Student: Here is a minibinder of 89 residues, paired with a DUF2141 domain-containing protein from Lewinellaceae.

Target: MLALLFHLLLLVPGPQSVDLIVTTTGEATGKVHVAVFATPEDFASDASLTGTVQPFTQPSTKLALDLPAAGTYVFAAFQDLNGNGKLDTNFLGVPTEPYGFTRTPPSKWRSPSFGEVATEIGDGAAVARIQLKTWKEY

Starting design: EEEEIEELLEELLEVAESYLEYLQEEEGGDEEAIRFMERLIQILEFLKENIYDPDVRYLLFRVFSYLRRYFQRVFGPWVAFLKRIFRFQ

Here is the predicted structure of the unmutated complex.
């Protein structure tokens, strides 16, 4: 029992830091809203590991995030241009504010799965990137 | 007034044309949806060319209302998902 528990503790990865770099194709104004998901189940149920809001800066916004371990994560972001805290849509329901994921979604007509937009965060200093685009740019 | 209607028609055409491209590129594509969207684009182009005709104006409101509901069904689950993942409490 103790030897198995000790062996399990040696296998658990330690905390992992990541620098998330968020860019936009348009003007870097307003606020960037970020959400992080650790598992496909959490992504499907919108149970984010963490969420944060920060003013957008030129030419990019850099966020230092702490993750519980190295592994596969989804980072998602949108640009809140008018400061209302919501992703705005037009009369057809099309998003009007830029958004993005760590990998480009394969379609702008349906939600992506975790595996379609996730990225690997390895040991040591890691960097993740999101390029925010309007719906029309996808 | 007419300027606003023209802008809405341009936006609607852009979305409809983009959706048609998506339907055409999809494997096992829905040919009924493709034909339907092709006809809607033709109707929208006609409306855009004839925006000052009073009879066309009546038809505009019916077409806008229909296409708003149509695309709300196309986008609804996707946009609801996006709004949920960025929800803060």
């Amino acid at each position: 029992m103790l030897a198995l528990l000790f062996h399990l503790l040696l296998l658990v990865p330690g905390p992992q830091s990541v620098d998330l770099i968020v860019t936009t194709t348009g003007e870097a104004t307003g606020k960037v809203h970020v959400a992080v998901f650790a598992t496909p189940e959490d992504f499907a149920s919108d149970a984010s590991l963490t969420g944060t809001v920060q003013p957008f800066t030129q030419p990019s916004t850099k966020l230092a995030l702490d993750l519980p371990a190295a592994g596969t994560y989804v980072f998602a972001a949108f640009q809140d241009l008018n400061g209302n805290g919501k992703l705005d849509t037009n009369f057809l329901g099309v998003p009007t504010e830029p958004y993005g994921f760590t990998r480009t979604p394969p379609s702008k007509w349906r939600s992506p799965s975790f595996g379609e937009v996730a990225t690997e965060i390895g040991d040591g200093a890691a960097v993740a990137r999101i390029q925010l685009k309007t719906w029309k740019e996808y | 007034e007419e300027e606003e209607i023209e802008e809405l028609l341009e936006e609607l055409l852009e979305v409809a044309e983009s959706y048609l491209e998506y339907l055409q590129e999809e494997e096992g594509g829905d040919e009924e949806a493709i034909r339907f969207m092709e006809r809607l684009i033709q109707i929208l182009e006609f409306l855009k060319e004839n925006i000052y005709d009073p009879d066309v104006r009546y038809l505009l409101f019916r077409v806008f209302s229909y296409l708003r509901r149509y695309f709300q069904r196309v986008f609804g689950p996707w946009v609801a998902f996006l709004k949920r993942i960025f929800r803060f409490q």

How does the binder sit?

Tutor: Its helices 1 and 3 lie against a surface made largely of loops. Helix 1 meets the target's F91, L92, W109, W135 and K136. Helix 3 runs from those loops toward target strands bearing F37, F78 and F101. Every structure and every effect on binding discussed here is a computed prediction, not a measurement.

Student: The first candidate carries Y19S, F75M, R84A and F88V. Y19 rests on target W109, F75 on target G93, V94, W109 and W135, and F88 on target H33, G51 and V53. R84 forms a salt bridge with target D46. What happens?

Tutor: Predicted binding is about the same, so the starting design remains the current lead. M75 still reaches target W109 and W135, but S19 only grazes W109, A84 cannot form the bridge and V88 has no lasting contact. Those contacts may be dispensable, or gains may offset losses.

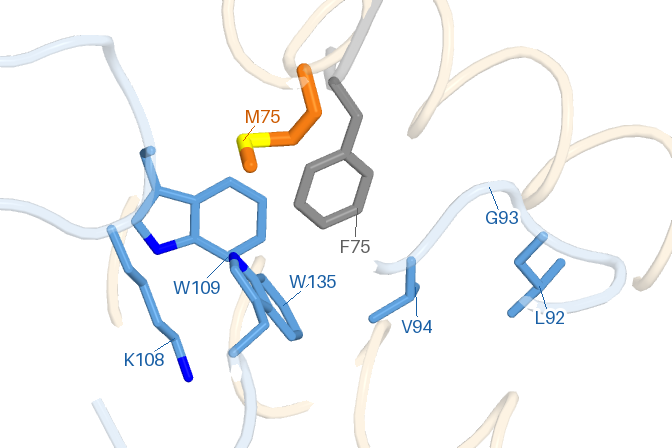
F75M near target V94, W109 and W135, with the old side chain gray, the new one orange and target residues blue. These views use one predicted model apiece and draw its polar contacts as dashes; some don't hold up in repeat predictions, and the text doesn't count them.

Student: What about L12K, Y19E, F75W and F88K? L12 lies against target L92, and the others have the contacts just described.

Tutor: This candidate is predicted to bind far worse, and no reliable pose emerges. Putting charges at nonpolar contacts and enlarging position 75 could both hurt, but neither is tested alone.

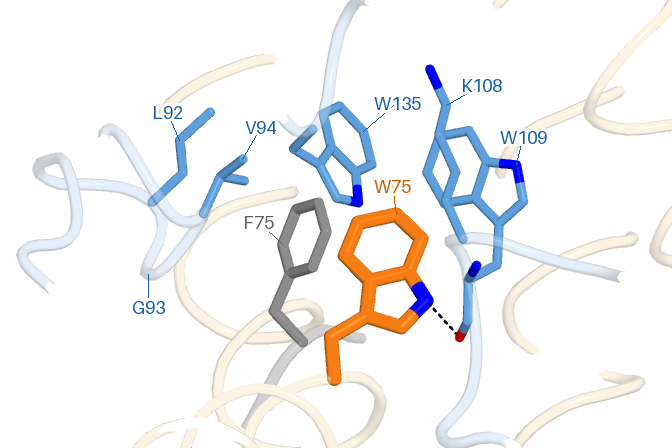
F75W near target V94, W109 and W135.

Student: And Y22F, where the tyrosine leans on target W109?

Tutor: It leaves predicted binding essentially unchanged and is not kept. Phenylalanine makes the same contact, suggesting that the hydroxyl adds little.

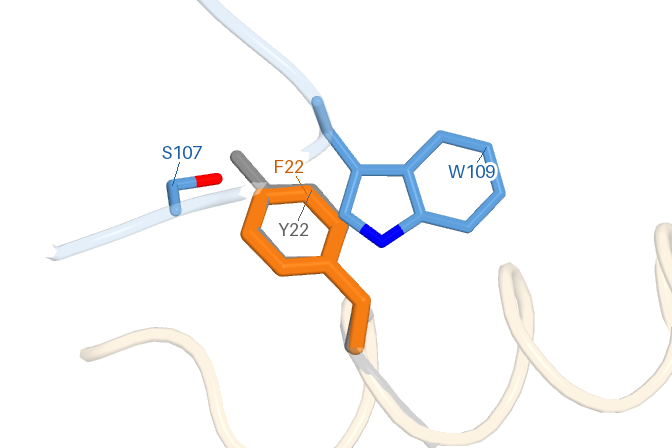
Y22F near target S107 and W109.

Student: Next is F75L alone, replacing the ring that meets target G93, V94, W109 and W135.

Tutor: F75L is predicted to boost binding, and this candidate becomes the current lead. Leucine keeps the contacts with target V94, W109 and W135, while binder K83 now reaches target L87. A smaller hydrophobic side chain may fit between the tryptophans more comfortably than a rigid ring.

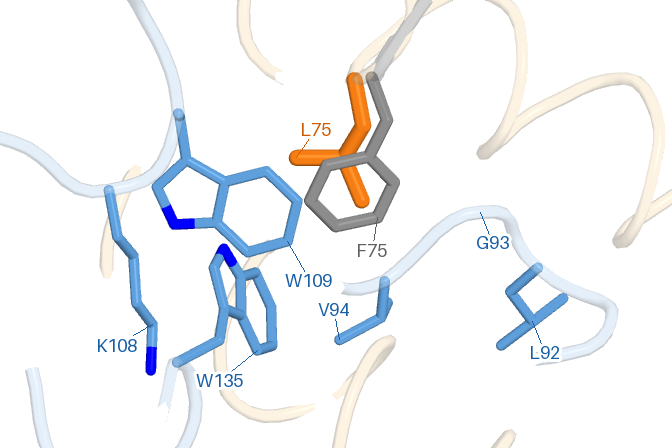
F75L near target V94, W109 and W135.

Student: Then comes W78L. The tryptophan contacts target Y99, F101 and W109 through P112, and hydrogen-bonds to the backbone of target K108.

Tutor: The candidate is predicted to bind better, so W78L joins F75L in the current lead. Leucine only brushes the target, and its own contacts don't explain the gain. Elsewhere, binder Q72 gains a backbone hydrogen bond with target L92, V79 reaches target T89 and F81 reaches target F101. Removing bulk perhaps lets the helix settle differently.

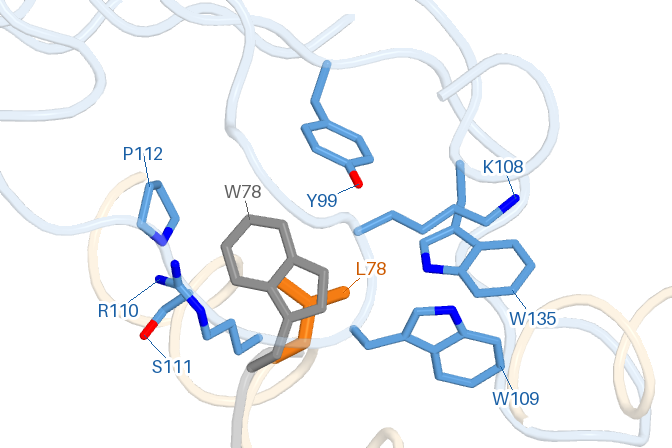
W78L near target Y99, K108, W109, R110 and S111.

Student: What does A16S do? That alanine has no steady contact with the target.

Tutor: Predicted binding hardly moves, and the current lead stands. Serine makes no lasting contact either.

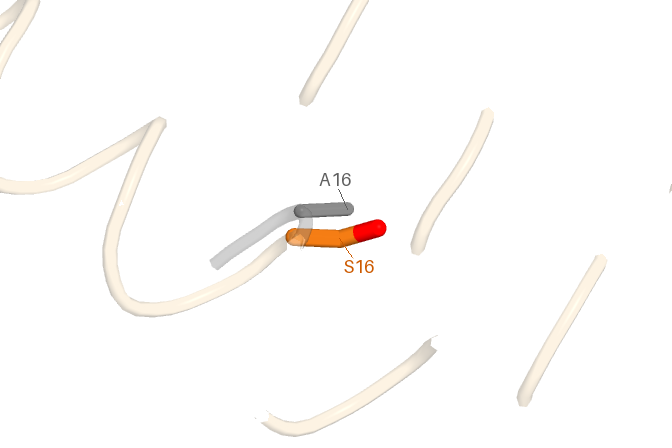
A16S, with no target residue close enough to be drawn.

Student: Now E11Q, L75A, L78M and F86L. E11 engages target N90, F91 and K136, L75 meets target V94, W109 and W135, and L78 touches the target lightly. F86 covers target H33, A35 and A76 through F78.

Tutor: Together they are predicted to diminish binding sharply. Q11 loses the salt bridge to target K136, A75 retains only target W109, and L86 loses target H33 and A35. M78 gains contacts around target R110, but shrinking two hydrophobic side chains may cost more than that returns.

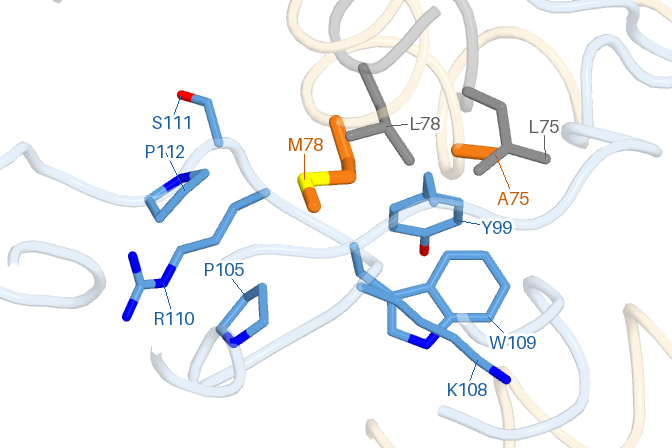
L78M and L75A near target P105, K108, W109, R110 and P112.

Student: How about S18T, Q72H, L78I and F81V? S18 and L78 just brush the target near its K108. Q72 hydrogen-bonds to the backbone of target F91 and L92, and F81 contacts target F43, F101, S111 and P112.

Tutor: That combination is predicted to bind much worse. T18 gains target W109 and I78 meets target R110 and S111, but H72 loses the bond to target L92 and V81 keeps only S111. Losing the ring at 81 is a plausible cause. So are the added beta-branched residues, which tend to suit helices poorly.

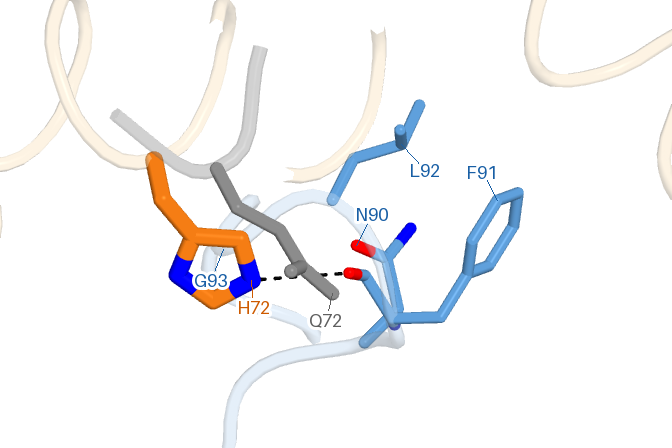
Q72H near target N90, F91, L92 and G93.

Student: Consider L8M, V74R, V79F and R87H. L8 touches target F91, V74 target W109, and V79 target T89 and P95. R87 hydrogen-bonds to target S48 and the D46 backbone.

Tutor: These are predicted to diminish binding. M8 keeps its partner and F79 lies along target G93 through P95, but R74 has no stable contact and H87 loses both hydrogen bonds. Binder F71 also loses target L92 and W109, so the larger ring at 79 may be displacing the helix.

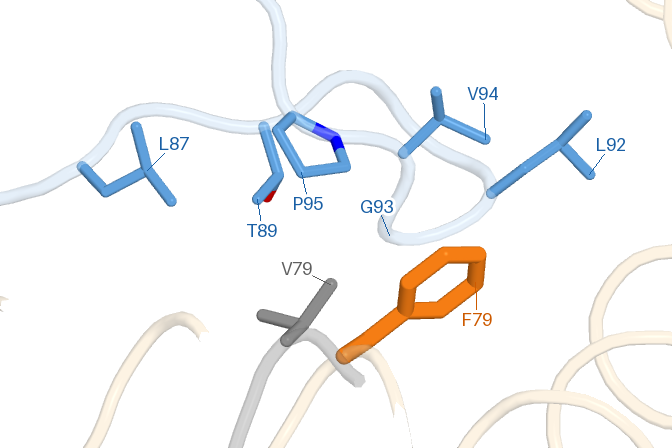
V79F near target T89, G93, V94 and P95.

Student: What if R87H comes with Q72E, F81Y and K83V? K83 rests on target L87, while Q72, F81 and R87 have the partners already named.

Tutor: The candidate is predicted to bind worse, and the pose shifts. Y81 hydrogen-bonds to the backbone of target K108 and R110 but leaves target F43 and F101. E72 and V83 make only glancing contact, and H87 nothing steady. The new polar bonds apparently don't repay the losses.

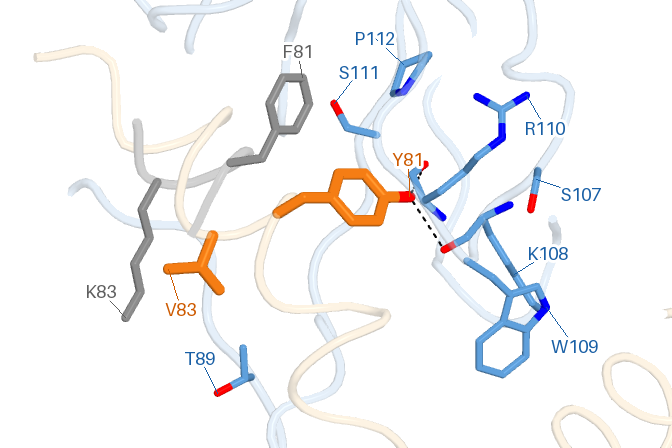
F81Y and K83V near target T89, K108, R110, S111 and P112.

Student: And D55E, at a helix 3 position without lasting target contact?

Tutor: No real change in binding is predicted. Glutamate keeps the charge and likewise finds no partner, so the current lead still carries just F75L and W78L.

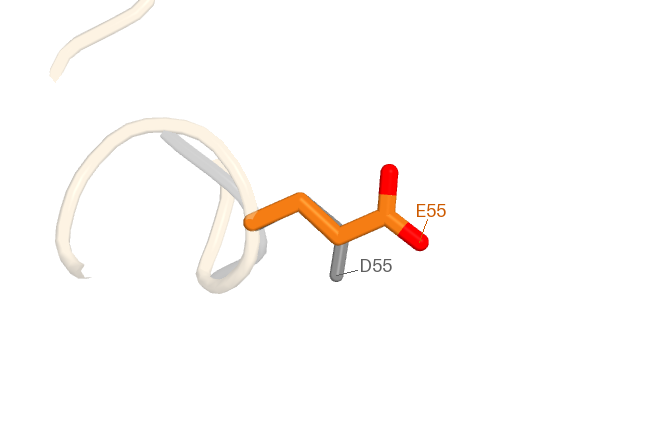
D55E, with no target residue near enough to show.

Student: Y22F appears again, now on the current lead, where Y22 touches target S107 and W109.

Tutor: It is predicted to bind about as well and is not adopted. F22 loses target S107 but keeps W109, again suggesting that the hydroxyl is optional.

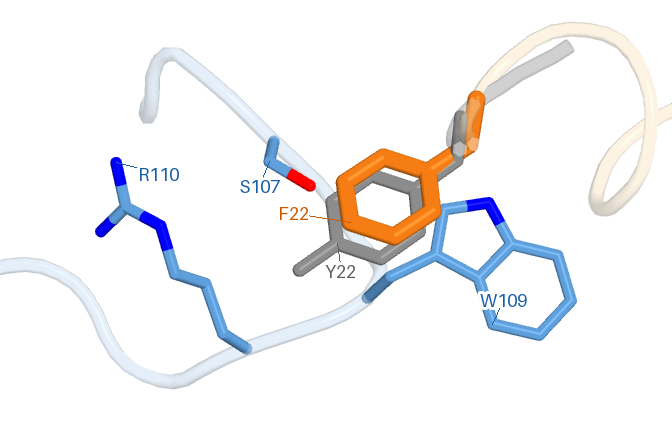
Y22F near target S107, W109 and R110.

Student: What about E11Q alone? E11 touches target F91, hydrogen-bonds to target N90 and forms a salt bridge with target K136.

Tutor: Predicted binding stays level, as does the choice of lead. Q11 keeps only the F91 contact. Exposed polar pairs compete with water and often contribute little, so this mutation probably doesn't explain the earlier drop in combination.

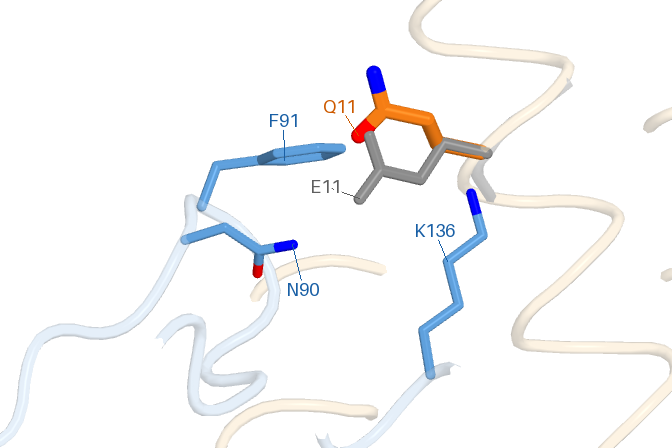
E11Q near target N90, F91 and K136.

Student: Next, V79A, where valine sits against target T89 and P95.

Tutor: The predicted effect is neutral, and valine stays. Alanine merely skims target T89 and G93, while binder F64, R68 and L78 gain contacts that may compensate.

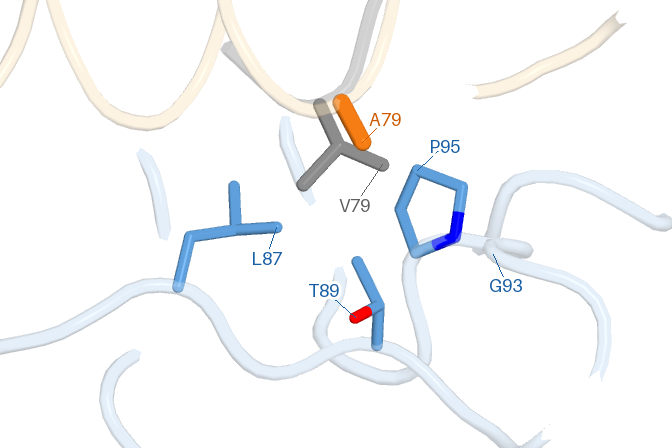
V79A near target T89, G93 and P95.

Student: Now Y19F, L67N, F71M and L82I. Y19 meets target W109, L67 grazes target L92, and F71 contacts both. L82 lies against target L87 and Y99.

Tutor: This set is predicted to diminish binding greatly. M71 loses target W109, and binder Q72 loses its backbone bond with target L92, but the other mutated positions keep their partners. The missing ring at 71 may matter, though the contacts only partly explain so large a drop.

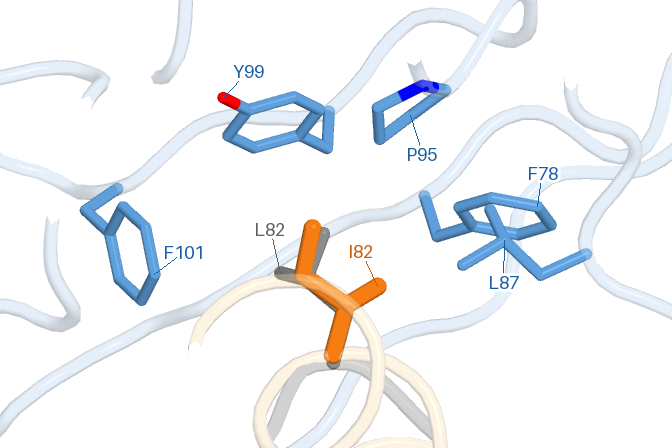
L82I near target L87, Y99 and F101.

Student: What does R84M do? In the current lead, the arginine rests against target D46.

Tutor: Binding is predicted to be much the same, so arginine is retained. Methionine spreads across target A44, S45 and D46, suggesting that this position needs no charge.

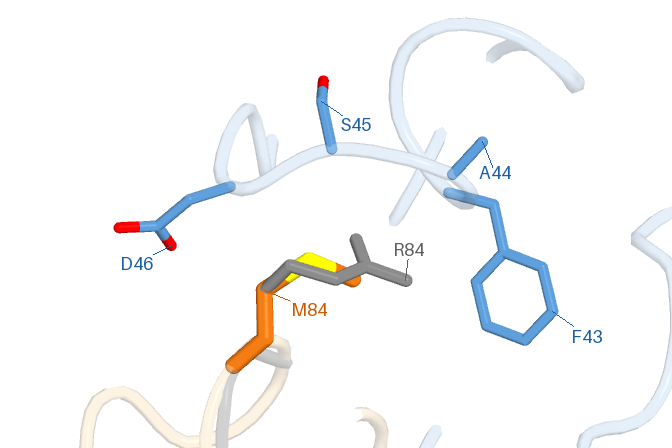
R84M near target A44, S45 and D46.

Student: Then L67I, R68K, V74M and R84Q. L67 skims target L92, R68 hydrogen-bonds to the backbone of target F91, V74 meets target W109 and R84 meets target D46.

Tutor: The candidate is predicted to bind far worse. M74 and Q84 keep their partners, but I67 has no steady contact and K68 touches target F91 without the hydrogen bond. Binder V15 also loses target L92, and F71 loses target W109. Arginine's bond may help position the helix, although no candidate isolates it.

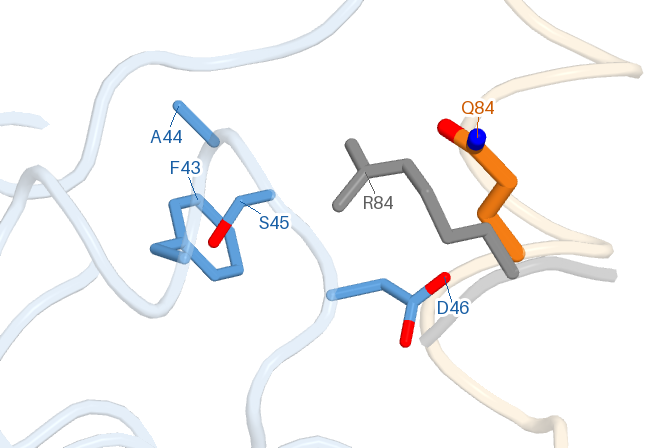
R84Q near target A44, S45 and D46.

Student: And K83S, replacing the lysine that lies on target L87?

Tutor: It makes little difference to predicted binding and is not carried forward. Serine scarcely reaches target L87, but binder L82 gains target F101, perhaps balancing the loss.

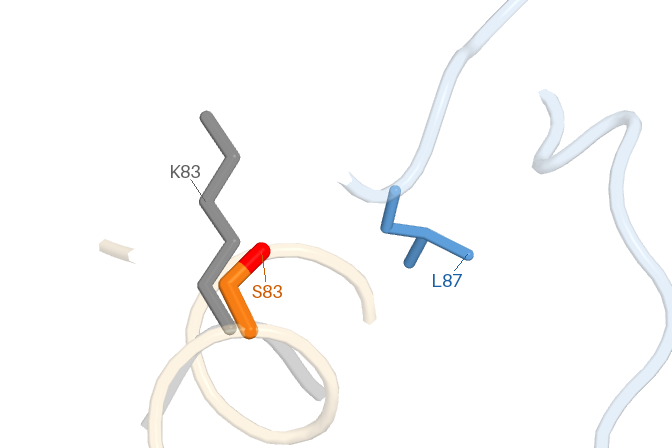
K83S near target L87.

Student: What about L8R, E11D, L12A and F71W? L8 contacts target F91, and E11 target N90, F91 and K136. L12 meets target L92, and F71 both L92 and W109.

Tutor: These mutations are predicted to boost binding, and all enter the current lead. R8 stays on target F91, D11 and A12 make only light contact, and W71 spans target L92 and W109. Binder S18, F64 and L78 gain contacts, while Q72 loses its own. The broader ring may fill space opened by the smaller residue at 12, but no single mutation can be credited.

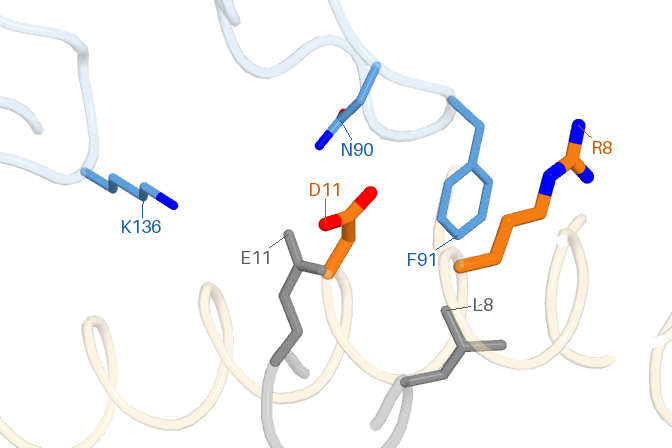
E11D and L8R near target N90, F91 and K136.

Student: Which design is best overall?

Tutor: That one, with L8R, E11D, L12A, F71W, F75L and W78L. It is predicted to bind far better than the start, and its modelled interface is confident.

Final design: EEEEIEERLEDALEVAESYLEYLQEEEGGDEEAIRFMERLIQILEFLKENIYDPDVRYLLFRVFSYLRRYWQRVLGPLVAFLKRIFRFQ

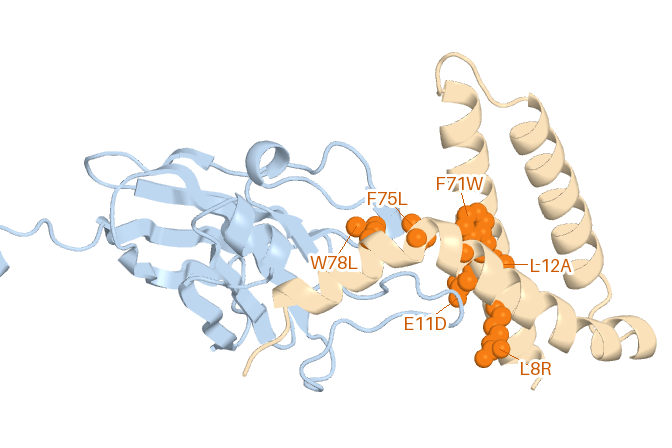
The final complex, with the target pale blue, the binder pale orange and side chains that differ from the start as orange spheres.

Student: So what does this target want from a binder?

Tutor: The predictions favor hydrophobic cover for the target's L92, W109 and W135, supplied by binder V15, Y19, Y22, V74, an aromatic ring at 71 and L75. The clearest evidence is for moderate size: leucine is preferred to phenylalanine at 75 and to tryptophan at 78, each tested alone.

Further along, the favored design keeps F81 on target F43 and P112, L82 on target L87, Y99 and F101, I85 on target F37 and F101, and F86 on target A76 through F78. Its polar contacts include R68 to the target's F91 backbone, E14 to target K136 and R87 to target D46, though none is tested separately. Positions 11, 16, 22, 55, 79, 83 and 84 tolerate the single mutations tried.

The predictions caution against tryptophan or alanine at 75, losing the ring at 71 or 81, replacing R68 or R87, and putting several charges on the nonpolar face. Those warnings are tentative, since each comes from mutations made together.